A glycine interrupted the side chains of the binding site on the target, a DinB-like domain-containing protein from Bacillales. It left a bare patch of helix between a tyrosine and a leucine, on a surface that mixed nonpolar and charged groups.

Target sequence: MAHHQNFITFIHSLKSFDENLLRKPIEDGKWSVIEIVGHFCPWDEFVLQHRIPYLLKGKSLPKGPSVDDLNTHSSLLARNEAVENTLEKCIGIREDLLSQLDQISDLNWMSELQINDANIAFYEYLKGLMEHDLHHIDQIKSTIKTGDYTS

The starting design was a minibinder of 69 residues in three helices.

Starting sequence: MSEEEEIDEIVEEMKKDYLKLVKKVRKLKKKNGKDAKAEAKAAKEVVKDEYGEPEDFEEYEEELEEALQ

A model of the two together, with the target as the first chain:
Amino acid sequence: MAHHQNFITFIHSLKSFDENLLRKPIEDGKWSVIEIVGHFCPWDEFVLQHRIPYLLKGKSLPKGPSVDDLNTHSSLLARNEAVENTLEKCIGIREDLLSQLDQISDLNWMSELQINDANIAFYEYLKGLMEHDLHHIDQIKSTIKTGDYTS
Amino acid sequence: MSEEEEIDEIVEEMKKDYLKLVKKVRKLKKKNGKDAKAEAKAAKEVVKDEYGEPEDFEEYEEELEEALQ
Repeated sequence: MAHHQNFITFIHSLKSFDENLLRKPIEDGKWSVIEIVGHFCPWDEFVLQHRIPYLLKGKSLPKGPSVDDLNTHSSLLARNEAVENTLEKCIGIREDLLSQLDQISDLNWMSELQINDANIAFYEYLKGLMEHDLHHIDQIKSTIKTGDYTS
Repeated sequence: MSEEEEIDEIVEEMKKDYLKLVKKVRKLKKKNGKDAKAEAKAAKEVVKDEYGEPEDFEEYEEELEEALQ
């Protein structure tokens, strides 16, 4: 799927920017660029491990993890490791997800997922993931373009 | 090409891919037809809950469609 390949290319391009810019919060009281990148890691891994395989097997989907716990952990980890580590992890997990998504047939696009109280078509779930990606990518791009010019 | 120009091009391609998916989804919904808005809203809430999204996505699809025209 071209979207996820372009996502990987976008994250890879962030390696050329200064670390201080990547650690700058996008707004006061909000995540930095690198924390946004870091939060994709556990969520992409959850999708890879607990959504895609269950969809392909036709089983009821498991409940998602605690949002606050995963986001607090990923944020703390991103602040306490090299930015290169966070970038490489995001890329690697997304590459694994892309590999799995490339194996999904067109017939599975219309499959319904039961997640919590909702029955949603798989194409709606994938569209939602792409919207989430693009929203954060716009945040990152805006922060980089208004940031320090001393890269 | 500058690093900022490369990023602009990548993001523009991703937005075009998203809008292609939106058109495919609308075609699929027409064939299966009902509660399409409710389903789309439910899907956005599931993704928001799973990714811990702090921000609202509801207007994003509409904004990109306007950019297509």

All structures and binding effects described here were predicted by computation, and none was measured. In each round a script edited the best design so far, called the template.

## Round 1

Leu21Thr + Glu39Pro left predicted affinity about the same, and neither edit was kept. In binder helix 1, threonine reached the same target residues as leucine had: Trp109, Lys127 and Met130. In helix 2, proline gave up a hydrogen bond to the backbone of target Ala121 but also removed a negative charge near target Glu124, so loss and relief may have cancelled.

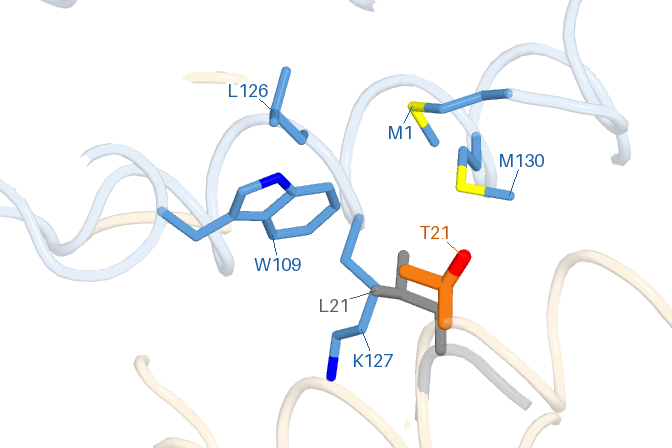
Leu21Thr, with the old side chain in gray, the new in orange, and target residues including Trp109, Lys127 and Met130 in blue. These views use one predicted model apiece and draw its polar contacts as dashes; the text goes by what most predictions agree on, which may be fewer bonds.

## Round 2

Phe57Tyr made no appreciable difference to predicted affinity and was set aside. The helix 3 phenylalanine had rested against target His132 and His135, whereas tyrosine only grazed His132. That packing apparently contributed little.

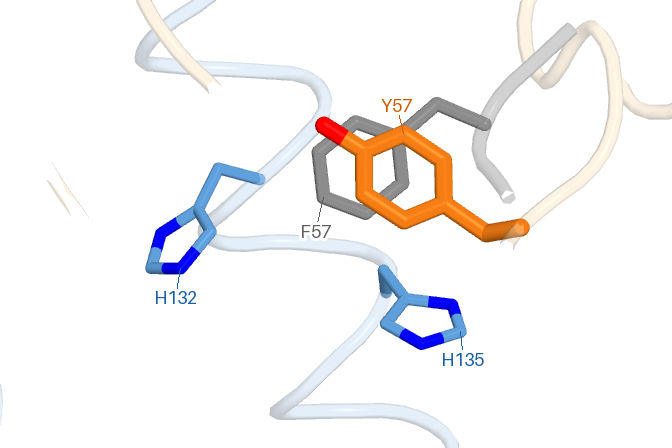
Phe57Tyr beside target His132 and His135.

## Round 3

Predicted affinity was higher with Met14Leu, which entered the template. This helix 1 position kept its contacts with target Asn6 and Ile137 and exchanged Phe7 and Leu134 for His3. Nearby, binder Asp17 settled against target Ala2 and His3. Leucine is less flexible than methionine and may have fitted the start of the target chain at less cost in freedom of movement.

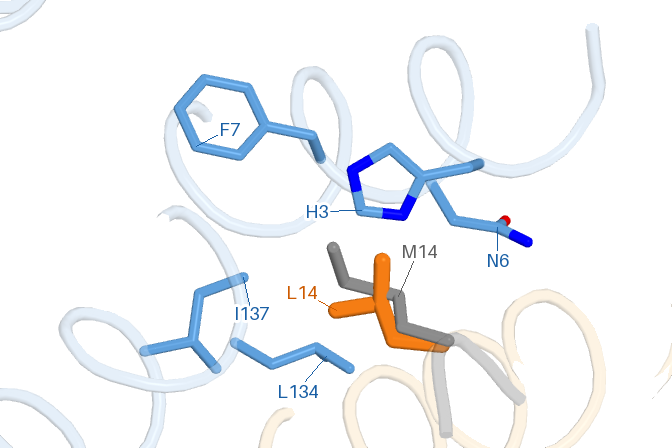
Met14Leu among target His3, Asn6, Phe7, Leu134 and Ile137.

## Round 4

Leu28Val + Val47Phe + Tyr51Arg + Asp56Gly gave higher predicted affinity, and all four were carried forward. In binder helix 2, Phe47 covered target Tyr125, Gly128 and Leu129, as valine had, and also reached Ile120. A surface glycine leaves room for a ring, making this a plausible source of the gain, although no edit was tested alone.

Binder Arg51 stayed against target Trp43 but lost the tyrosine's other contacts, including a hydrogen bond to target Asp44. The binder's Val28 kept the same partners on leaving leucine behind, and its loop position 56 had no lasting contact before or after.

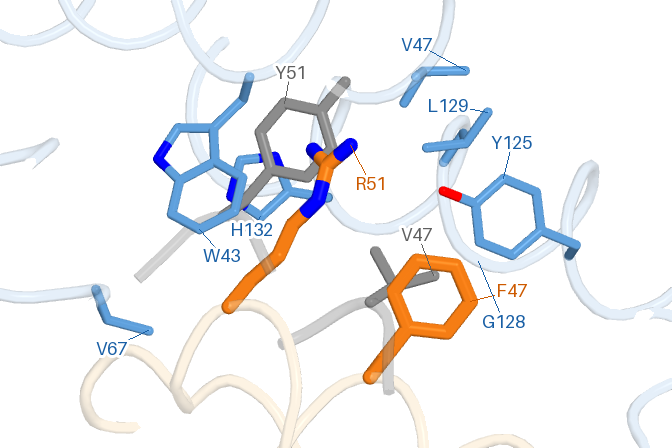
Tyr51Arg and Val47Phe near target Trp43, Tyr125, Gly128, Leu129 and His132.

## Round 5

With Glu3Ala + Val25Ile + Val46Phe, predicted affinity was higher, and the variant became the template. In binder helix 1, Ala3 kept target Phe17 but let go of Ser16, while Ile25 added target Lys127 to its contacts with Trp109 and Tyr123. The binder shifted, and its position 46 moved from target Ile115 and Ile120 to Glu131 and Leu134. The larger nonpolar side chains may have buried more surface, but the three contributions could not be separated.

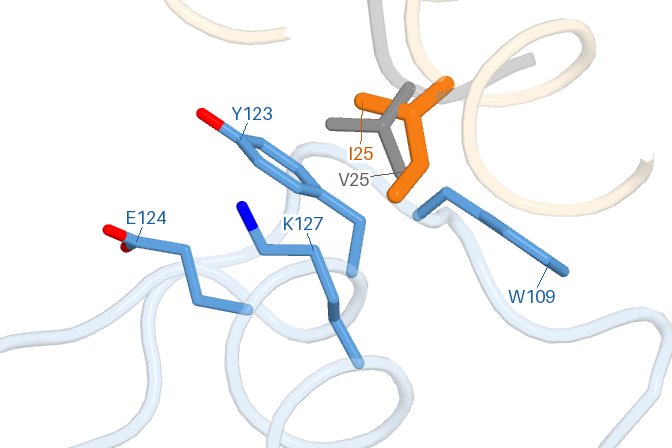
Val25Ile with target Trp109, Tyr123, Glu124 and Lys127.

## Round 6

Glu4Asp + Asp8Pro sent predicted affinity far lower and was discarded. The variant could not be placed reliably on the target. Binder Glu4 had lain near the like charge of target Asp148, and binder Asp8 had formed salt bridges with target Lys141 and Lys145. Proline lacks both that charge and the backbone hydrogen a helix needs, so it was the likelier cause, though it was not tested alone.

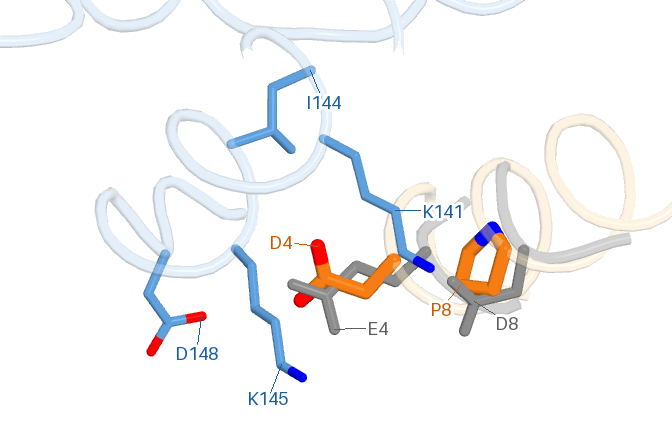
Glu4Asp and Asp8Pro near target Lys141, Ile144, Lys145 and Asp148.

## Round 7

Predicted affinity was essentially unchanged by Ala38Ser, so the template stood. Neither side chain at this helix 2 position held on to the target. The binder moved and traded contacts elsewhere, with no evident net benefit.

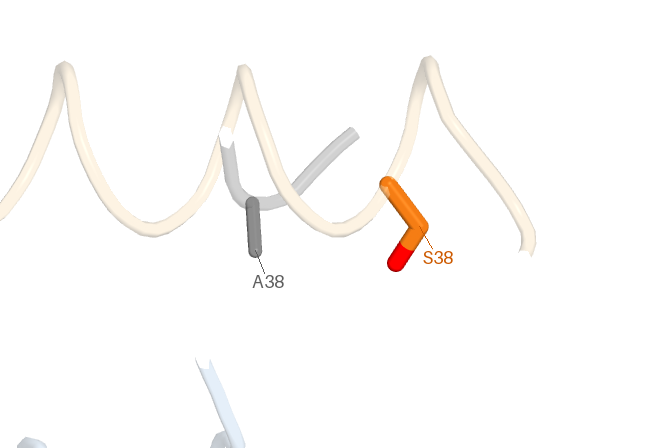
Ala38Ser, with the old binder laid onto the new pose and no target residue close enough to draw.

## Round 8

Lys29Ser + Lys44Arg led to higher predicted affinity, and both edits were adopted. In binder helix 1, Ser29 preserved the hydrogen bond to target Tyr123 with a much shorter side chain. In helix 2, where lysine had found no stable partner, Arg44 formed a salt bridge with target Glu131, despite the nearby positive charge of target Lys127.

The binder also shifted, pairing its Lys15 with target Asp138 and its Lys34 with target Glu112. Its Phe46 now lay against target Arg51, Leu61, Ile115 and Tyr125. The gain may have come from this whole rearrangement.

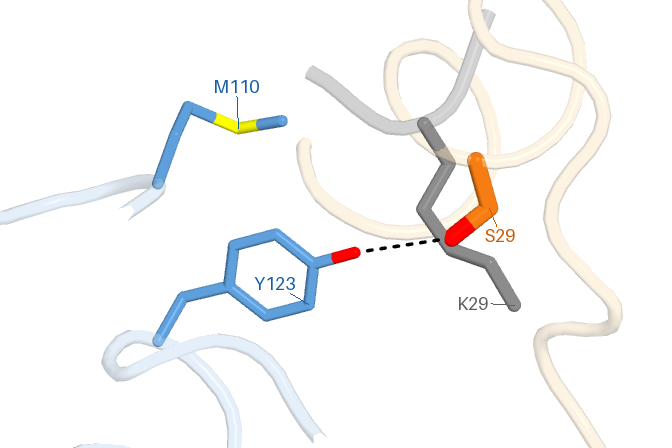
Lys29Ser beside target Met110 and Tyr123.

## Round 9

Predicted affinity was lower for Leu14Ile + Lys15Asn + Ala43His + Glu53His, and the set was dropped. Binder Asn15 could not maintain the salt bridge to target Asp138, and binder Ile14 exchanged target His3 for Leu134. The binder's His43 met target Glu124 as alanine had, while its loop position 53 stayed unengaged. The two helix 1 edits thus offered the most visible explanation, though an unproven one.

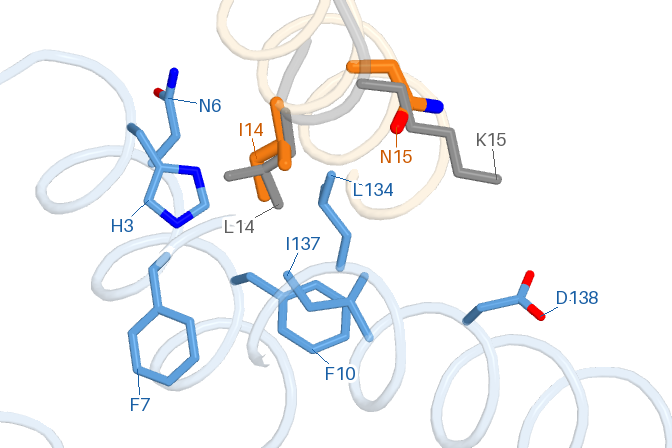
Leu14Ile and Lys15Asn with target residues including His3, Asn6, Leu134, Ile137 and Asp138.

## Round 10

Phe47Tyr lowered predicted affinity and was not retained. The ring still covered target Tyr125, Gly128 and Leu129, and it gained hydrogen bonds to the backbone of Tyr125 and Leu129. These may not have repaid the cost of stripping water from a hydroxyl group. The salt bridge between binder Lys15 and target Asp138 also disappeared.

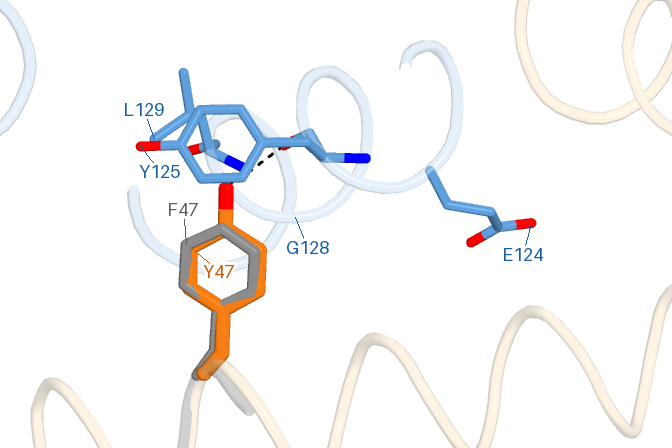
Phe47Tyr against target Glu124, Tyr125, Gly128 and Leu129.

## Round 11

Asp17Met + Val28Tyr + Phe46Trp + Arg51Ile produced far lower predicted affinity, leaving the template as it was. No trustworthy arrangement of the complex emerged. The edits removed side chains that had hydrogen bonded to target Asn6 and His132, and enlarged those that had met target Met110 and the patch around Leu61. Lost bonds or crowding could have been responsible, and no single edit could be blamed.

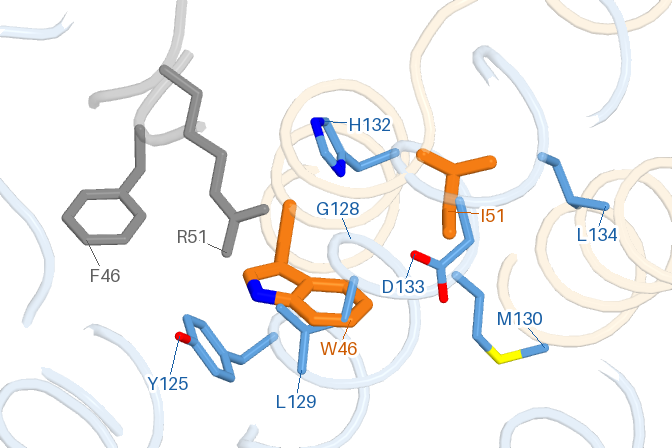
Phe46Trp and Arg51Ile, with the variant laid onto the earlier design's pose, near target Tyr125, Gly128, Leu129 and His132.

## Round 12

Predicted affinity was far lower after Glu50Tyr, which was rejected. The helix 2 glutamate had touched target Phe46 and formed a salt bridge with target Arg51. Tyrosine instead lay against target Leu134 and Asp138, hydrogen bonding to the Leu134 backbone, in a shifted complex that lacked the salt bridges of binder Lys15 and Lys34. The glutamate had probably helped hold the binder in register.

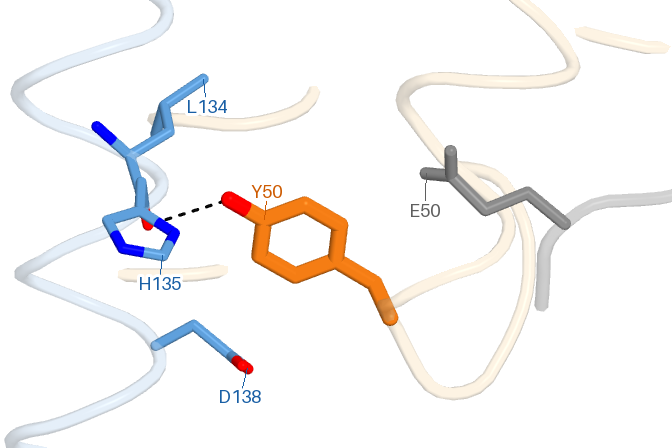
Glu50Tyr near target Leu134, His135 and Asp138, with the old binder laid onto the new pose.

## Round 13

Glu39Leu resulted in lower predicted affinity and was not kept. Leucine still touched target Glu124 but could not hydrogen bond to target Tyr123 or the Ala121 backbone. Those bonds seemed to outweigh repulsion from target Glu112 and Glu124. Proline had been tolerated here in round 1, but alongside another edit and in a template without the Tyr123 bond.

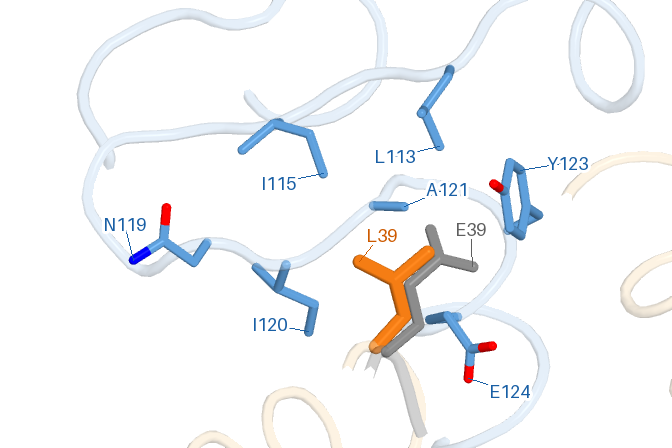
Glu39Leu among target residues including Ile120, Ala121, Tyr123 and Glu124.

## Round 14

With Glu50Lys, predicted affinity was far lower, and glutamate stayed in the template. The edit reversed the charge that had paired with target Arg51, and the lysine ended up merely brushing target His135 and Asp138. Binder Arg44 also lost its salt bridge to target Glu131. Together with round 12, this suggested a need for negative charge at binder position 50.

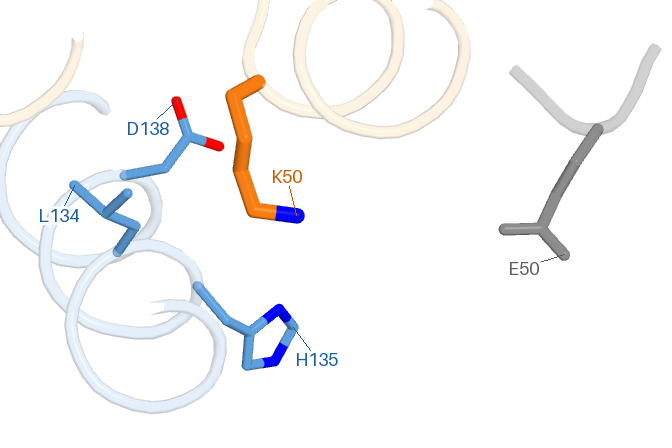
Glu50Lys near target Leu134, His135 and Asp138, with the old binder laid onto the new pose.

## Round 15

Lys24Ala + Ile25Met + Ala43Arg had far lower predicted affinity and was discarded. Both helix 1 positions lost touch with target Trp109. Binder Arg43 formed salt bridges with target Glu124 and Glu131, but it approached target Lys127, and binder Arg44 lost its own bridge to Glu131. The new ion pairs may have partly displaced an existing one while failing to replace the lost packing.

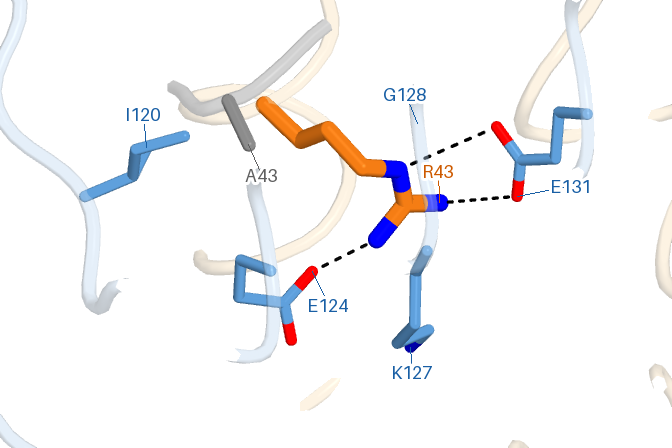
Ala43Arg with target Ile120, Glu124, Lys127, Gly128 and Glu131.

## Round 16

Arg51Thr held predicted affinity about level, and the template was retained. At the end of helix 2, threonine kept the contact with target Trp43 but lost the hydrogen bond to target His132. Binder Glu53 gained bonds to target His39 and His132, perhaps in compensation.

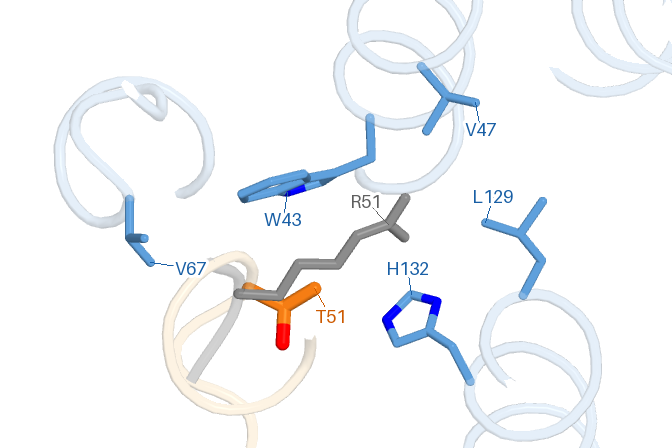
Arg51Thr beside target Trp43, Val47, Val67, Leu129 and His132.

## The resulting design

The best design was the template from round 8, with far higher predicted affinity than the start and a confidently modelled interface. It carried Glu3Ala + Met14Leu + Val25Ile + Leu28Val + Lys29Ser + Lys44Arg + Val46Phe + Val47Phe + Tyr51Arg + Asp56Gly.

Final sequence: MSAEEEIDEIVEELKKDYLKLVKKIRKVSKKNGKDAKAEAKAAREFFKDERGEPEGFEEYEEELEEALQ

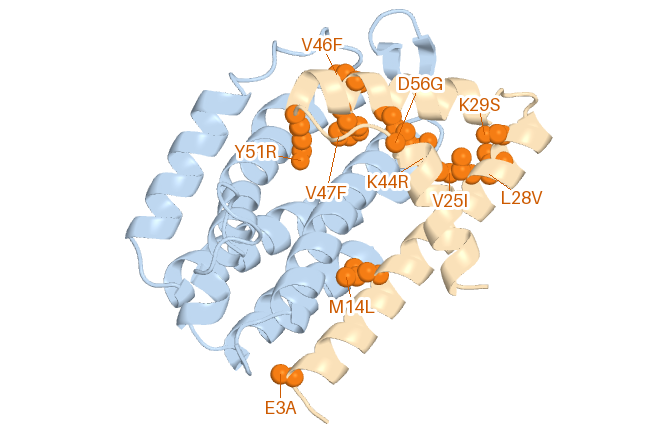
The final complex, with the target in pale blue, the binder in pale orange and side chains that differ from the start as orange spheres.

Along binder helix 1, the predictions favored a largely nonpolar stripe. Ile7, Ile10 and Val11 met target Phe10, Leu14 met target Ile137, Tyr18 met target Met130, and Leu21 and Ile25 met target Trp109. On helix 2 they favored phenylalanines at 46 and 47, the latter over target Gly128, although both arrived with other edits.

Around this packing, the preferred designs paired binder Glu50 with target Arg51, binder Asp8 with target Lys141 and Lys145, and binder Lys15 and Arg44 with target Asp138 and Glu131, while binder Glu39 accepted hydrogen bonds. Binder positions 38, 51 and 57 tolerated the single edits tried. The predictions argued most directly against replacing the binder's Glu50, putting leucine at 39 or adding a hydroxyl at 47. Less directly, they argued against proline at 8 and against giving up the packing on target Trp109.